# Substitutions in an antibody Fv modelled against a histidine N-acetyltransferase-like protein

The target is a histidine N-acetyltransferase-like protein from Mytilus californianus.

Target sequence: MTFHRVKVEDYYKVLSIRSPKDVYEGYDYLPDRFHKLISSSSTEGYAASIDNKFVAFQIVNLLDDGRTVLKKAGRVAKEYEGTGIYNALDSFTQQQYNLLV

Starting Fv, numbered sequentially along each chain: VH: DVQLQESGPSLVKPSQTLSLTCSVTGDSDTRLLWSWIRKFPGNRLEYMGYVNYKDETEYNPSLKSRISITRDTSKNQYYLDLNSVTTEDTATYYCANGHPEYWGQGTLVTVSA VL: DIVLTQSPATLSVTPGNSVSLSCRASQSVSTVFHWYQQKSHESPRLLIKAASILASGIPSRFSGSGSGTDFTLSINSVETEDFGMYFCQQLMSPPYTFGGGTKLEIK

Computed backbone of the complex, before any changes:
């Protein structure tokens, strides 16, 4: 399992994690907002990968000149629910900003 | 609501550099990928490469160091330079936006002595 | 590079009949995969995105299925405007390769 900073070219790899119909009760904004979010200087995306497939993803939004970290748009592949993979991704993400401080 | 149009020479001599421009009109999103794809005689498509919003590029290894893809967002233009062309580079060249979802109309470039 | 193998190379069909086109990847591409149509003298048009999602403006007689290495494009009740070339593309790993195409022609 490896962790990655997501780029705009990863759009369909991120969407392959979970059907938009299966997240946020069908009101998933990520398909429409991905490119704006990932290209923003205050926002980064992170993914966990197994066998070159993204299996978990979250958005990190930096607020207050980088002093506050807001996480959103989280998802995990259905076959990996309850395995701790999302928590592993969340821990990896948190460490990236702890190391920058 | 986005239109892409390729422009450049239709005839290039071997060993020269092929230079094409993609002009974008309409509501383009500069945060997307900008790609060049070519179609050879015989209907084979080849993905040549892309440039992203940070000017990061990814090129097909088959083109090695011959290819350069650049952009000028102030002009809404994207450029392809292919060095040291041979007759095997004869193809219809397309620019594309997205992954790719929007394609230009294509321009035939013939490489011939 | 991930190789996409399309079959058959040519498919002859009488309008009104249904057909299926195959694309096989040399390694798994999950659902990170598109289908395109290209008619004579036209640019490619996106038909199916993410293996199974119908692109905007595409008639519902088109559908896609598959995940991993085996993908199918289905056309229910082929119409005369459907004849032309069909290409698959993977977007899992650069370079984002295309299949060799299937020509759909009138029988």
């Amino acid at each position: 399992m490896t962790f990655h900073r997501v780029k705009v070219e990863d759009y369909y790899k991120v969407l392959s994690i979970r059907s938009p119909k299966d997240v946020y009760e069908g009101y998933d904004y990520l398909p429409d907002r991905f490119h704006k979010l990932i290209s923003s200087s205050s926002t980064e995306g992170y993914a966990a990968s197994i066998d070159n497939k993204f299996v978990a993803f979250q958005i990190v939004n930096l607020l207050d000149d980088g002093r506050t970290v807001l996480k959103k748009a989280g998802r995990v592949a259905k076959e990996y629910e309850g395995t701790g993979i999302y928590n592993a991704l969340d821990s990896f993400t948190q460490q990236q900003y702890n190391l920058l401080v | 609501d986005v239109q892409l149009q390729e422009s450049g020479p239709s005839l290039v001599k071997p060993s020269q550099t092929l230079s094409l421009t993609c002009s974008v009109t309409g509501d383009s999103d500069t945060r997307l990928l900008w790609s060049w794809i070519r179609k050879f005689p015989g209907n084979r498509l080849e993905y040549m490469g892309y440039v992203n919003y940070k000017d990061e590029t990814e090129y097909n290894p088959s083109l090695k160091s011959r290819i350069s893809i650049t952009r000028d967002t102030s002009k809404n233009q994207y450029y392809l330079d292919l060095n040291s062309v041979t007759t095997e580079d004869t193809a219809t060249y397309y620019c594309a936006n997205g992954h790719p979802e929007y394609w230009g109309q294509g321009t035939l470039v013939t490489v011939s002595a | 590079d991930i190789v996409l193998t399309q079959s058959p190379a040519t498919l002859s069909v009488t309008p009104g009949n249904s057909v299926s086109l195959s694309c096989r990847a040399s390694q798994s591409v999950s659902t990170v995969f598109h289908w395109y149509q290209q008619k004579s003298h036209e640019s490619p048009r996106l038909l199916i995105k993410a293996a199974s999602i119908l692109a905007s403006g595409i008639p519902s007689r088109f559908s896609g299925s598959g995940s991993g290495t085996d993908f199918t494009l289905s056309i229910n009740s082929v119409e005369t405007e459907d004849f032309g070339m069909y290409f698959c593309q993977q977007l899992m790993s650069p370079p984002y390769t295309f299949g060799g195409g299937t020509k759909l022609e009138i029988k």

All structures and outcomes here are computational, coming from predicted complexes rather than from an assay.

## Heavy L32→D

Heavy L32→D, in CDR-H1, is predicted to impair binding severely. The leucine rests against target H35, whereas the aspartate variant cannot be placed reliably on the target. Exchanging a nonpolar contact for a carboxylate, which is costly to remove from water, may be responsible. The starting Fv remains the working design.

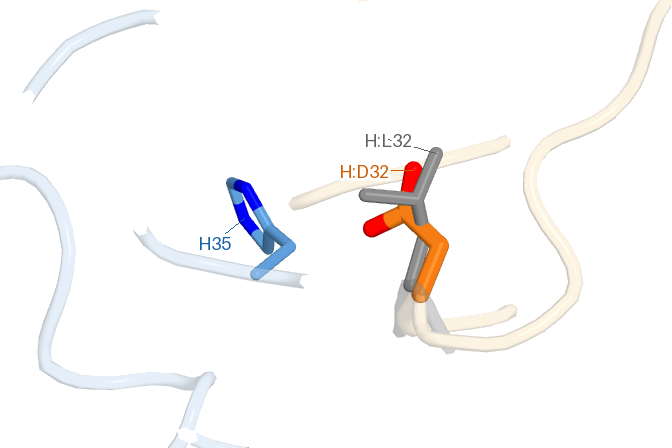
Heavy L32→D near target H35, superposed on the earlier pose, with the old side chain gray, the new one orange and the target blue. Dashes in these pictures mark polar contacts in a single prediction; only those that persist from model to model count as bonds in the text.

## Heavy Y53→L

The CDR-H2 substitution heavy Y53→L scores far below the working design and is discarded. Tyrosine lies against target V8 and S39 and hydrogen bonds to the backbone of target I38. Leucine has neither its reach nor its hydroxyl, which may be why no dependable complex emerges.

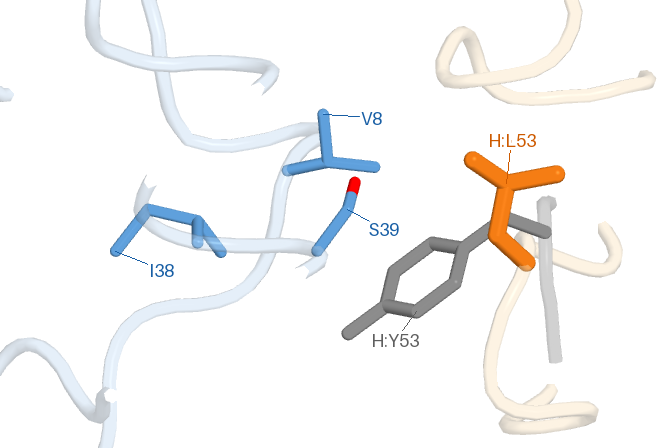
Heavy Y53→L with target V8, I38 and S39.

## Heavy Y50→W

Heavy Y50→W, also in CDR-H2, is expected to reduce affinity sharply. The tyrosine both contacts target E9 and donates a hydrogen bond to it. Tryptophan is bulkier and holds its donor in a different place, so it probably cannot meet the carboxylate in the same way. The variant's placement is uncertain, and tyrosine stays.

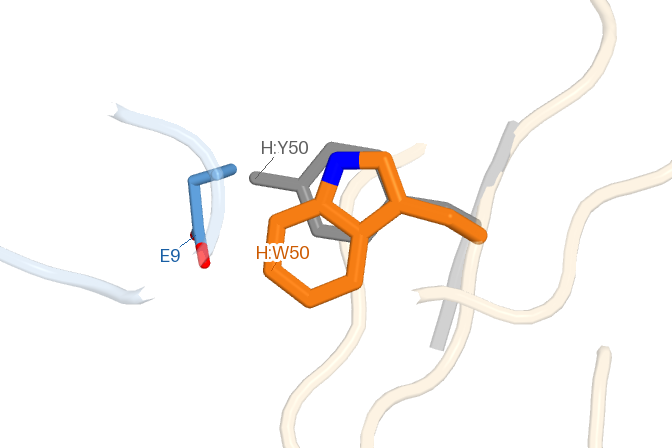
Heavy Y50→W beside target E9, with the variant overlaid on the earlier pose.

## Light T31→H

For light T31→H, in CDR-L1, the predicted effect is strongly negative. Threonine only grazes target S16, yet the histidine variant has no convincing binding mode. The larger ring might crowd this edge of the interface, but so slight a contact does not explain the loss. Threonine is kept.

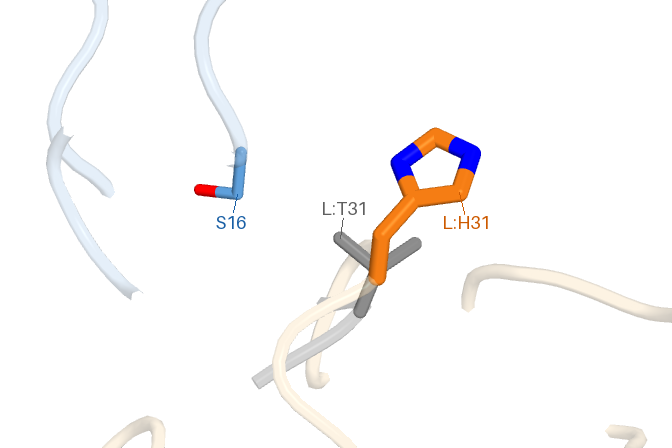
Light T31→H next to target S16.

## Heavy L33→Q

Heavy L33→Q, in CDR-H1, is predicted to impair binding greatly and is dropped. Leucine sits against target E9, and with glutamine the complex is poorly defined. Although an amide could in principle bond to glutamate, the result suggests that this position serves better as a nonpolar surface alongside it.

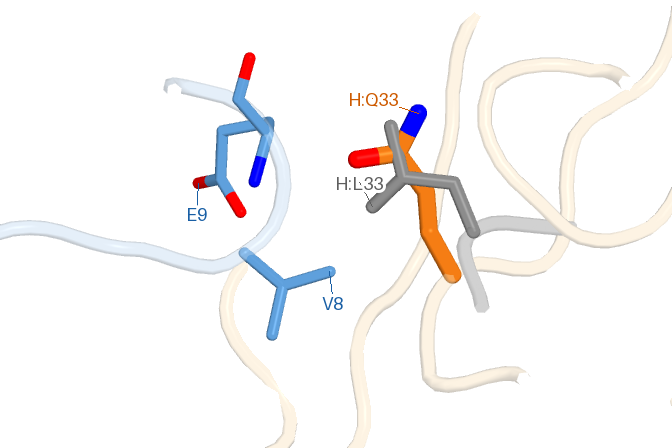
Heavy L33→Q with target V8 and E9.

## Light V32→I

With light V32→I in CDR-L1, the Fv scores far below the working design. Valine nestles against target Y12 and K13, while the isoleucine variant finds no reliable orientation. Since isoleucine is just one carbon larger, the space beside this target helix may be tight. Valine remains.

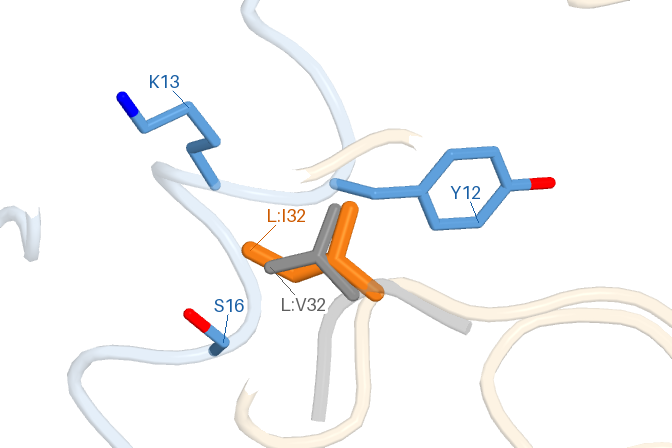
Light V32→I among target Y12, K13 and S16.

## Heavy N52→G

A large reduction in affinity is expected from heavy N52→G, in CDR-H2. Glycine removes the amide side chain from a residue that hydrogen bonds to target E9, and it may also loosen the loop. Either effect could account for the uncertain docking of the variant, which is set aside.

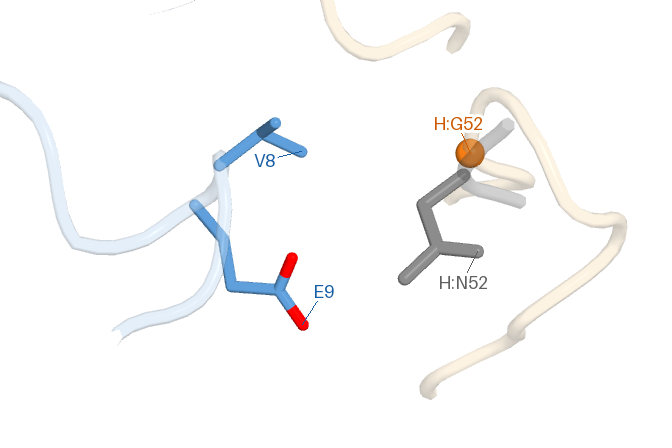
Heavy N52→G near target V8 and E9, superposed on the earlier pose.

## Light K49→V

The framework substitution light K49→V has a strongly negative predicted effect and is not adopted. Lysine lies against target Y12, plausibly using its long aliphatic stem to cover the ring. Valine is probably too short to do so, although the variant yields no trustworthy complex in which to check.

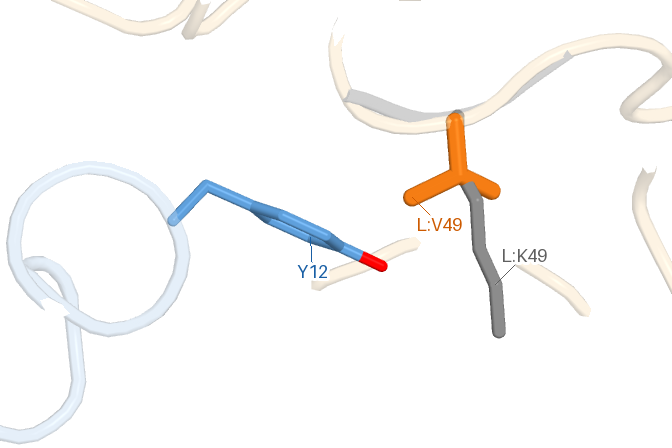
Light K49→V beside target Y12, overlaid on the earlier pose.

## Heavy Y53→W

Heavy Y53→W scores far below the working design, so tyrosine is retained. No clear binding mode replaces the tyrosine's contacts with target V8, S39 and the I38 backbone. Together with the leucine trial, this suggests that neither hydrophobicity nor aromaticity is enough here in the starting Fv.

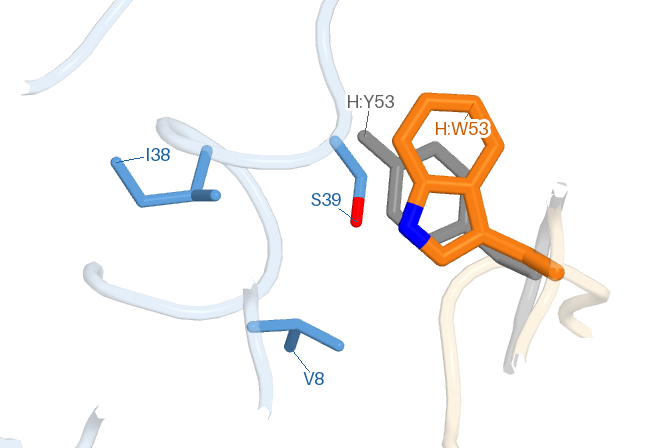
Heavy Y53→W with target V8, I38 and S39.

## Heavy R31→M

Heavy R31→M, in CDR-H1, leaves predicted binding essentially unchanged. Arginine leans on target K36 and S39, whereas methionine makes no persistent contact. The arginine's contacts therefore seem to contribute little, perhaps because they bring two positive charges together. The working design keeps arginine.

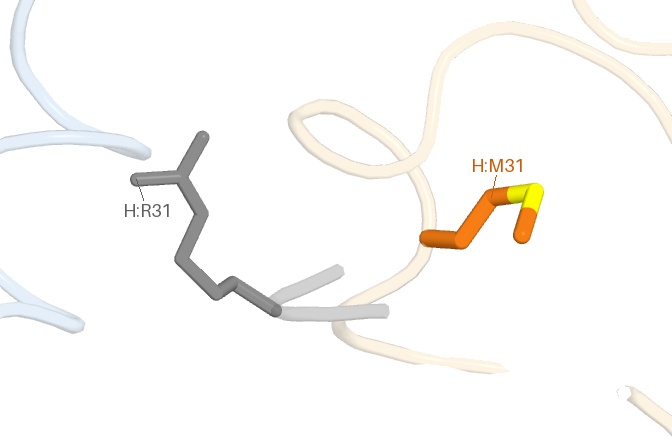
Heavy R31→M, with the old binder overlaid on the new pose and no target residue near enough to draw.

## Heavy L33→F

Heavy L33→F is predicted to improve binding and enters the working design. Phenylalanine contacts target E9, as leucine does, so the gain does not reflect an obvious change of partner. Its broad, flat ring may cover the glutamate's aliphatic portion more fully. A preference for nonpolar surface would also fit the poor result with glutamine.

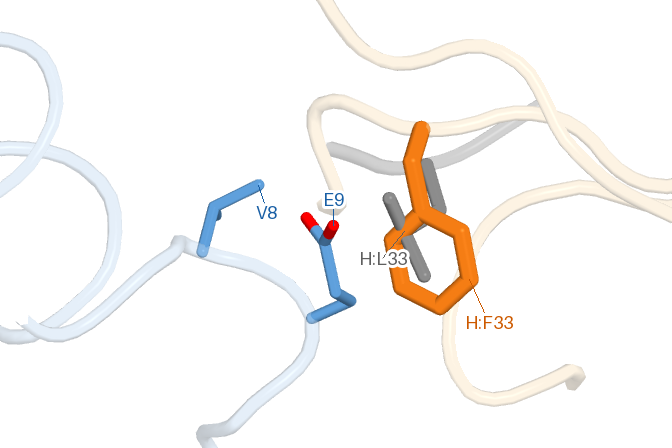
Heavy L33→F with target V8 and E9.

## Light M92→Q

Light M92→Q, in CDR-L3, scores level with the working design and is not carried forward. Methionine rests against target K13 and K53. Glutamine instead hydrogen bonds to the backbone of target N52 and, through its own backbone, to target K13. The polar contacts appear to offset the lost packing without surpassing it.

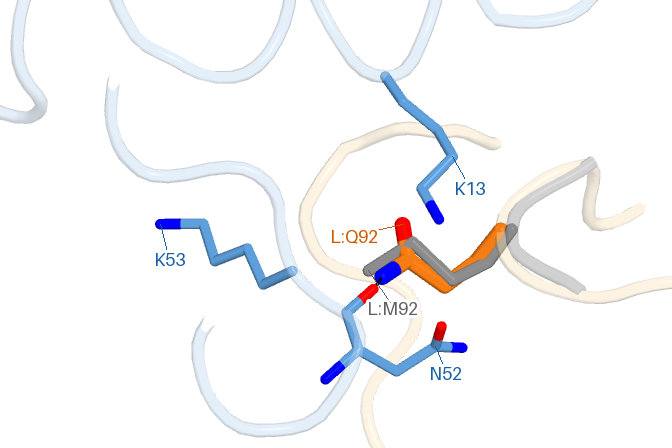
Light M92→Q among target K13, N52 and K53.

## Heavy L32→D alongside heavy F33

Repeated with heavy F33 in place, heavy L32→D is expected to reduce affinity, though less drastically than before. Leucine now contacts both target V8 and H35, and aspartate merely brushes them. Heavy R31 picks up a contact with target S39, which evidently does not compensate. Both trials favor the nonpolar leucine, and it stays.

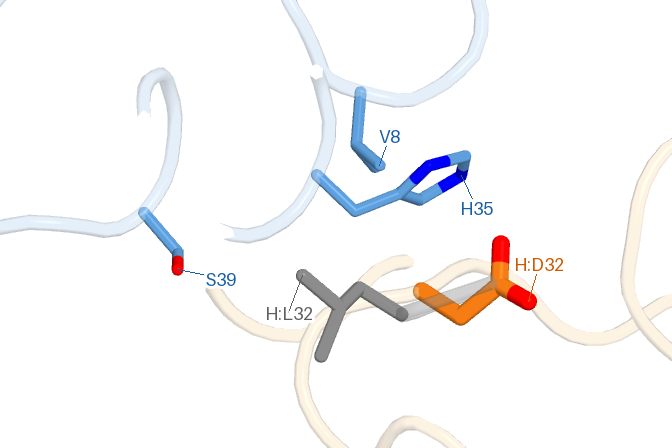
Heavy L32→D with target V8, H35 and S39.

## Heavy Y53→N

The predicted effect of heavy Y53→N is neutral, and tyrosine is kept. Asparagine preserves the contact with target V8 and turns the contact with target S39 into a hydrogen bond. Elsewhere, heavy K54 forms a salt bridge with target E44, heavy R31 meets target S39, and heavy E56 no longer sits near the like charge of target E9. Against this, heavy L32 loses target V8.

In this working design the tyrosine already lacks its bond to the target I38 backbone. The tolerance of asparagine, unlike leucine or tryptophan, could thus reflect either its small polar side chain or the heavy F33 background.

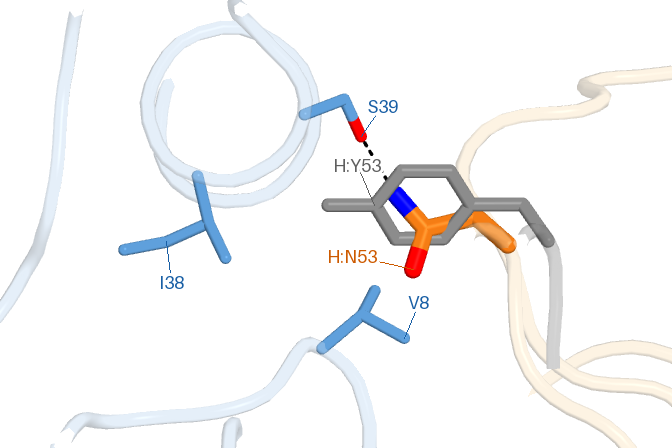
Heavy Y53→N with target V8, I38 and S39.

## Light L91→I

No appreciable change in affinity is expected from light L91→I, in CDR-L3. Leucine skims target K13, while isoleucine settles against target Y12. Meanwhile heavy H99 loses its contact with target Y11, so packing seems to be redistributed rather than increased. The substitution is left out.

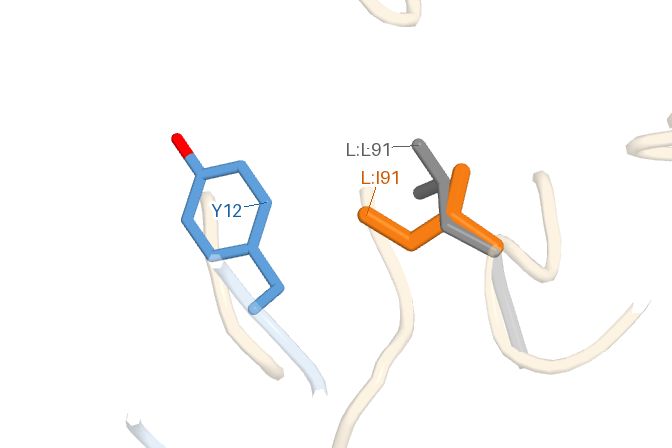
Light L91→I beside target Y12.

## Heavy Y50→R

Heavy Y50→R is predicted to impair binding severely and is rejected. Arginine could in principle pair with target E9, but the tyrosine's hydrogen bond and packing give way to an ill-defined complex. As with tryptophan, the likely lesson is that the shape and donor position of the phenol matter, and an opposite charge is no replacement.

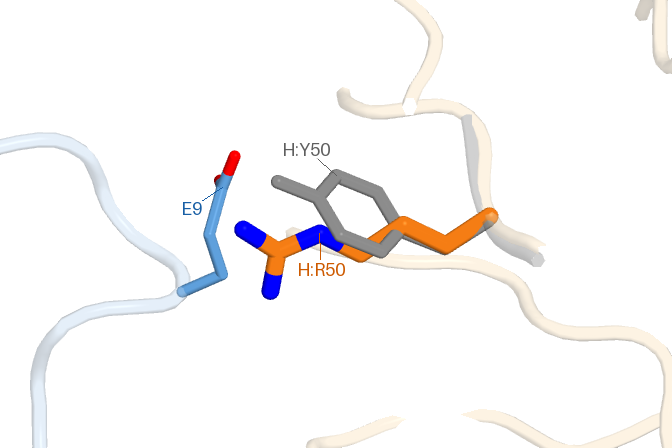
Heavy Y50→R near target E9, superposed on the earlier pose.

## Light P94→N

Light P94→N, in CDR-L3, scores above the working design and is carried forward. Neither residue makes a lasting contact with the target, but the neighbors rearrange. Light M92 gains a hydrogen bond from its backbone to target N52 and leaves target K13, while light S93 gives up its bond to target N52. Removing proline's backbone constraint may let the loop sit more comfortably, although the contacts alone do not establish why this helps.

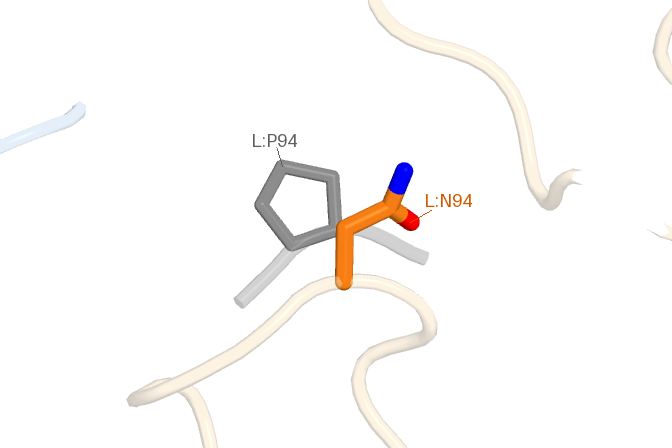
Light P94→N, with no target residue close enough to be shown.

## Heavy F33→I

For heavy F33→I the predicted effect is negative, and phenylalanine is retained. Both side chains touch target V8 and E9, so their partners do not explain the difference. A smaller, branched side chain probably fills the space less well than the ring, consistent with phenylalanine also scoring above leucine.

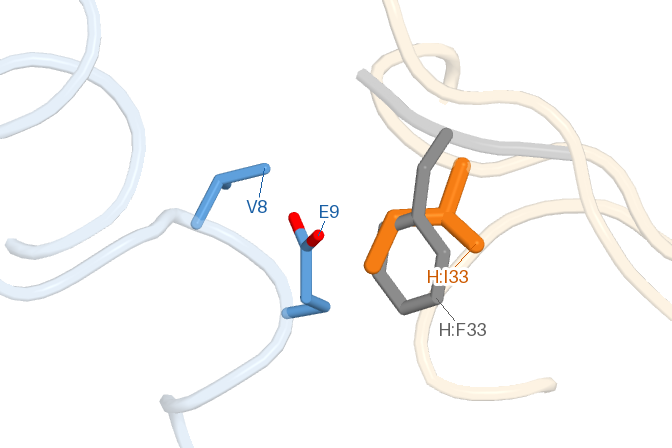
Heavy F33→I with target V8 and E9.

## Heavy L33→F + light P94→N

The best design overall carries heavy L33→F + light P94→N. It scores far above the starting Fv, and its interface is predicted with moderate confidence.

Final Fv sequence: VH: DVQLQESGPSLVKPSQTLSLTCSVTGDSDTRLFWSWIRKFPGNRLEYMGYVNYKDETEYNPSLKSRISITRDTSKNQYYLDLNSVTTEDTATYYCANGHPEYWGQGTLVTVSA VL: DIVLTQSPATLSVTPGNSVSLSCRASQSVSTVFHWYQQKSHESPRLLIKAASILASGIPSRFSGSGSGTDFTLSINSVETEDFGMYFCQQLMSNPYTFGGGTKLEIK

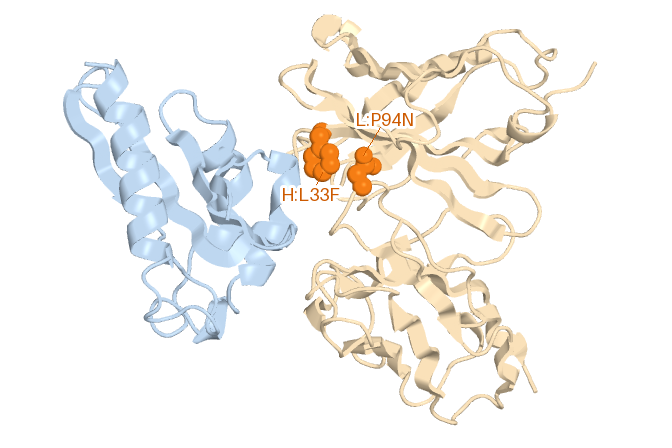
The whole final complex, with the target pale blue, the binder pale orange and the side chains from heavy L33→F + light P94→N as orange spheres.

## What the predictions favor against this target

The modelled interface centers on the helical target residues V8, E9, Y12 and K13. Around target E9, the predictions favor neutral hydrogen bond donors, heavy Y50 and heavy N52, together with an aromatic ring at heavy 33. Heavy L32 and Y53 cover target V8, and the former fares better as leucine than as aspartate. Heavy H99 spans target E9, Y11 and Y12 and bonds to target H35, but its importance is untested.

Around target Y12, the favored side chains are a compact valine at light 32 and a long lysine at light 49, accompanied by the untested light H34 and A50. In CDR-L3, asparagine is preferred to proline at light 94, apparently through its effect on neighboring residues. Heavy 31, light 91 and light 92 each tolerate the alternative tried, without gain.

The predictions argue against tryptophan or arginine at heavy 50, glycine at heavy 52, glutamine or isoleucine at heavy 33, and extra bulk at light 31 or 32. At heavy 53, asparagine is tolerated alongside heavy F33, but leucine and tryptophan are strongly disfavored in the starting Fv.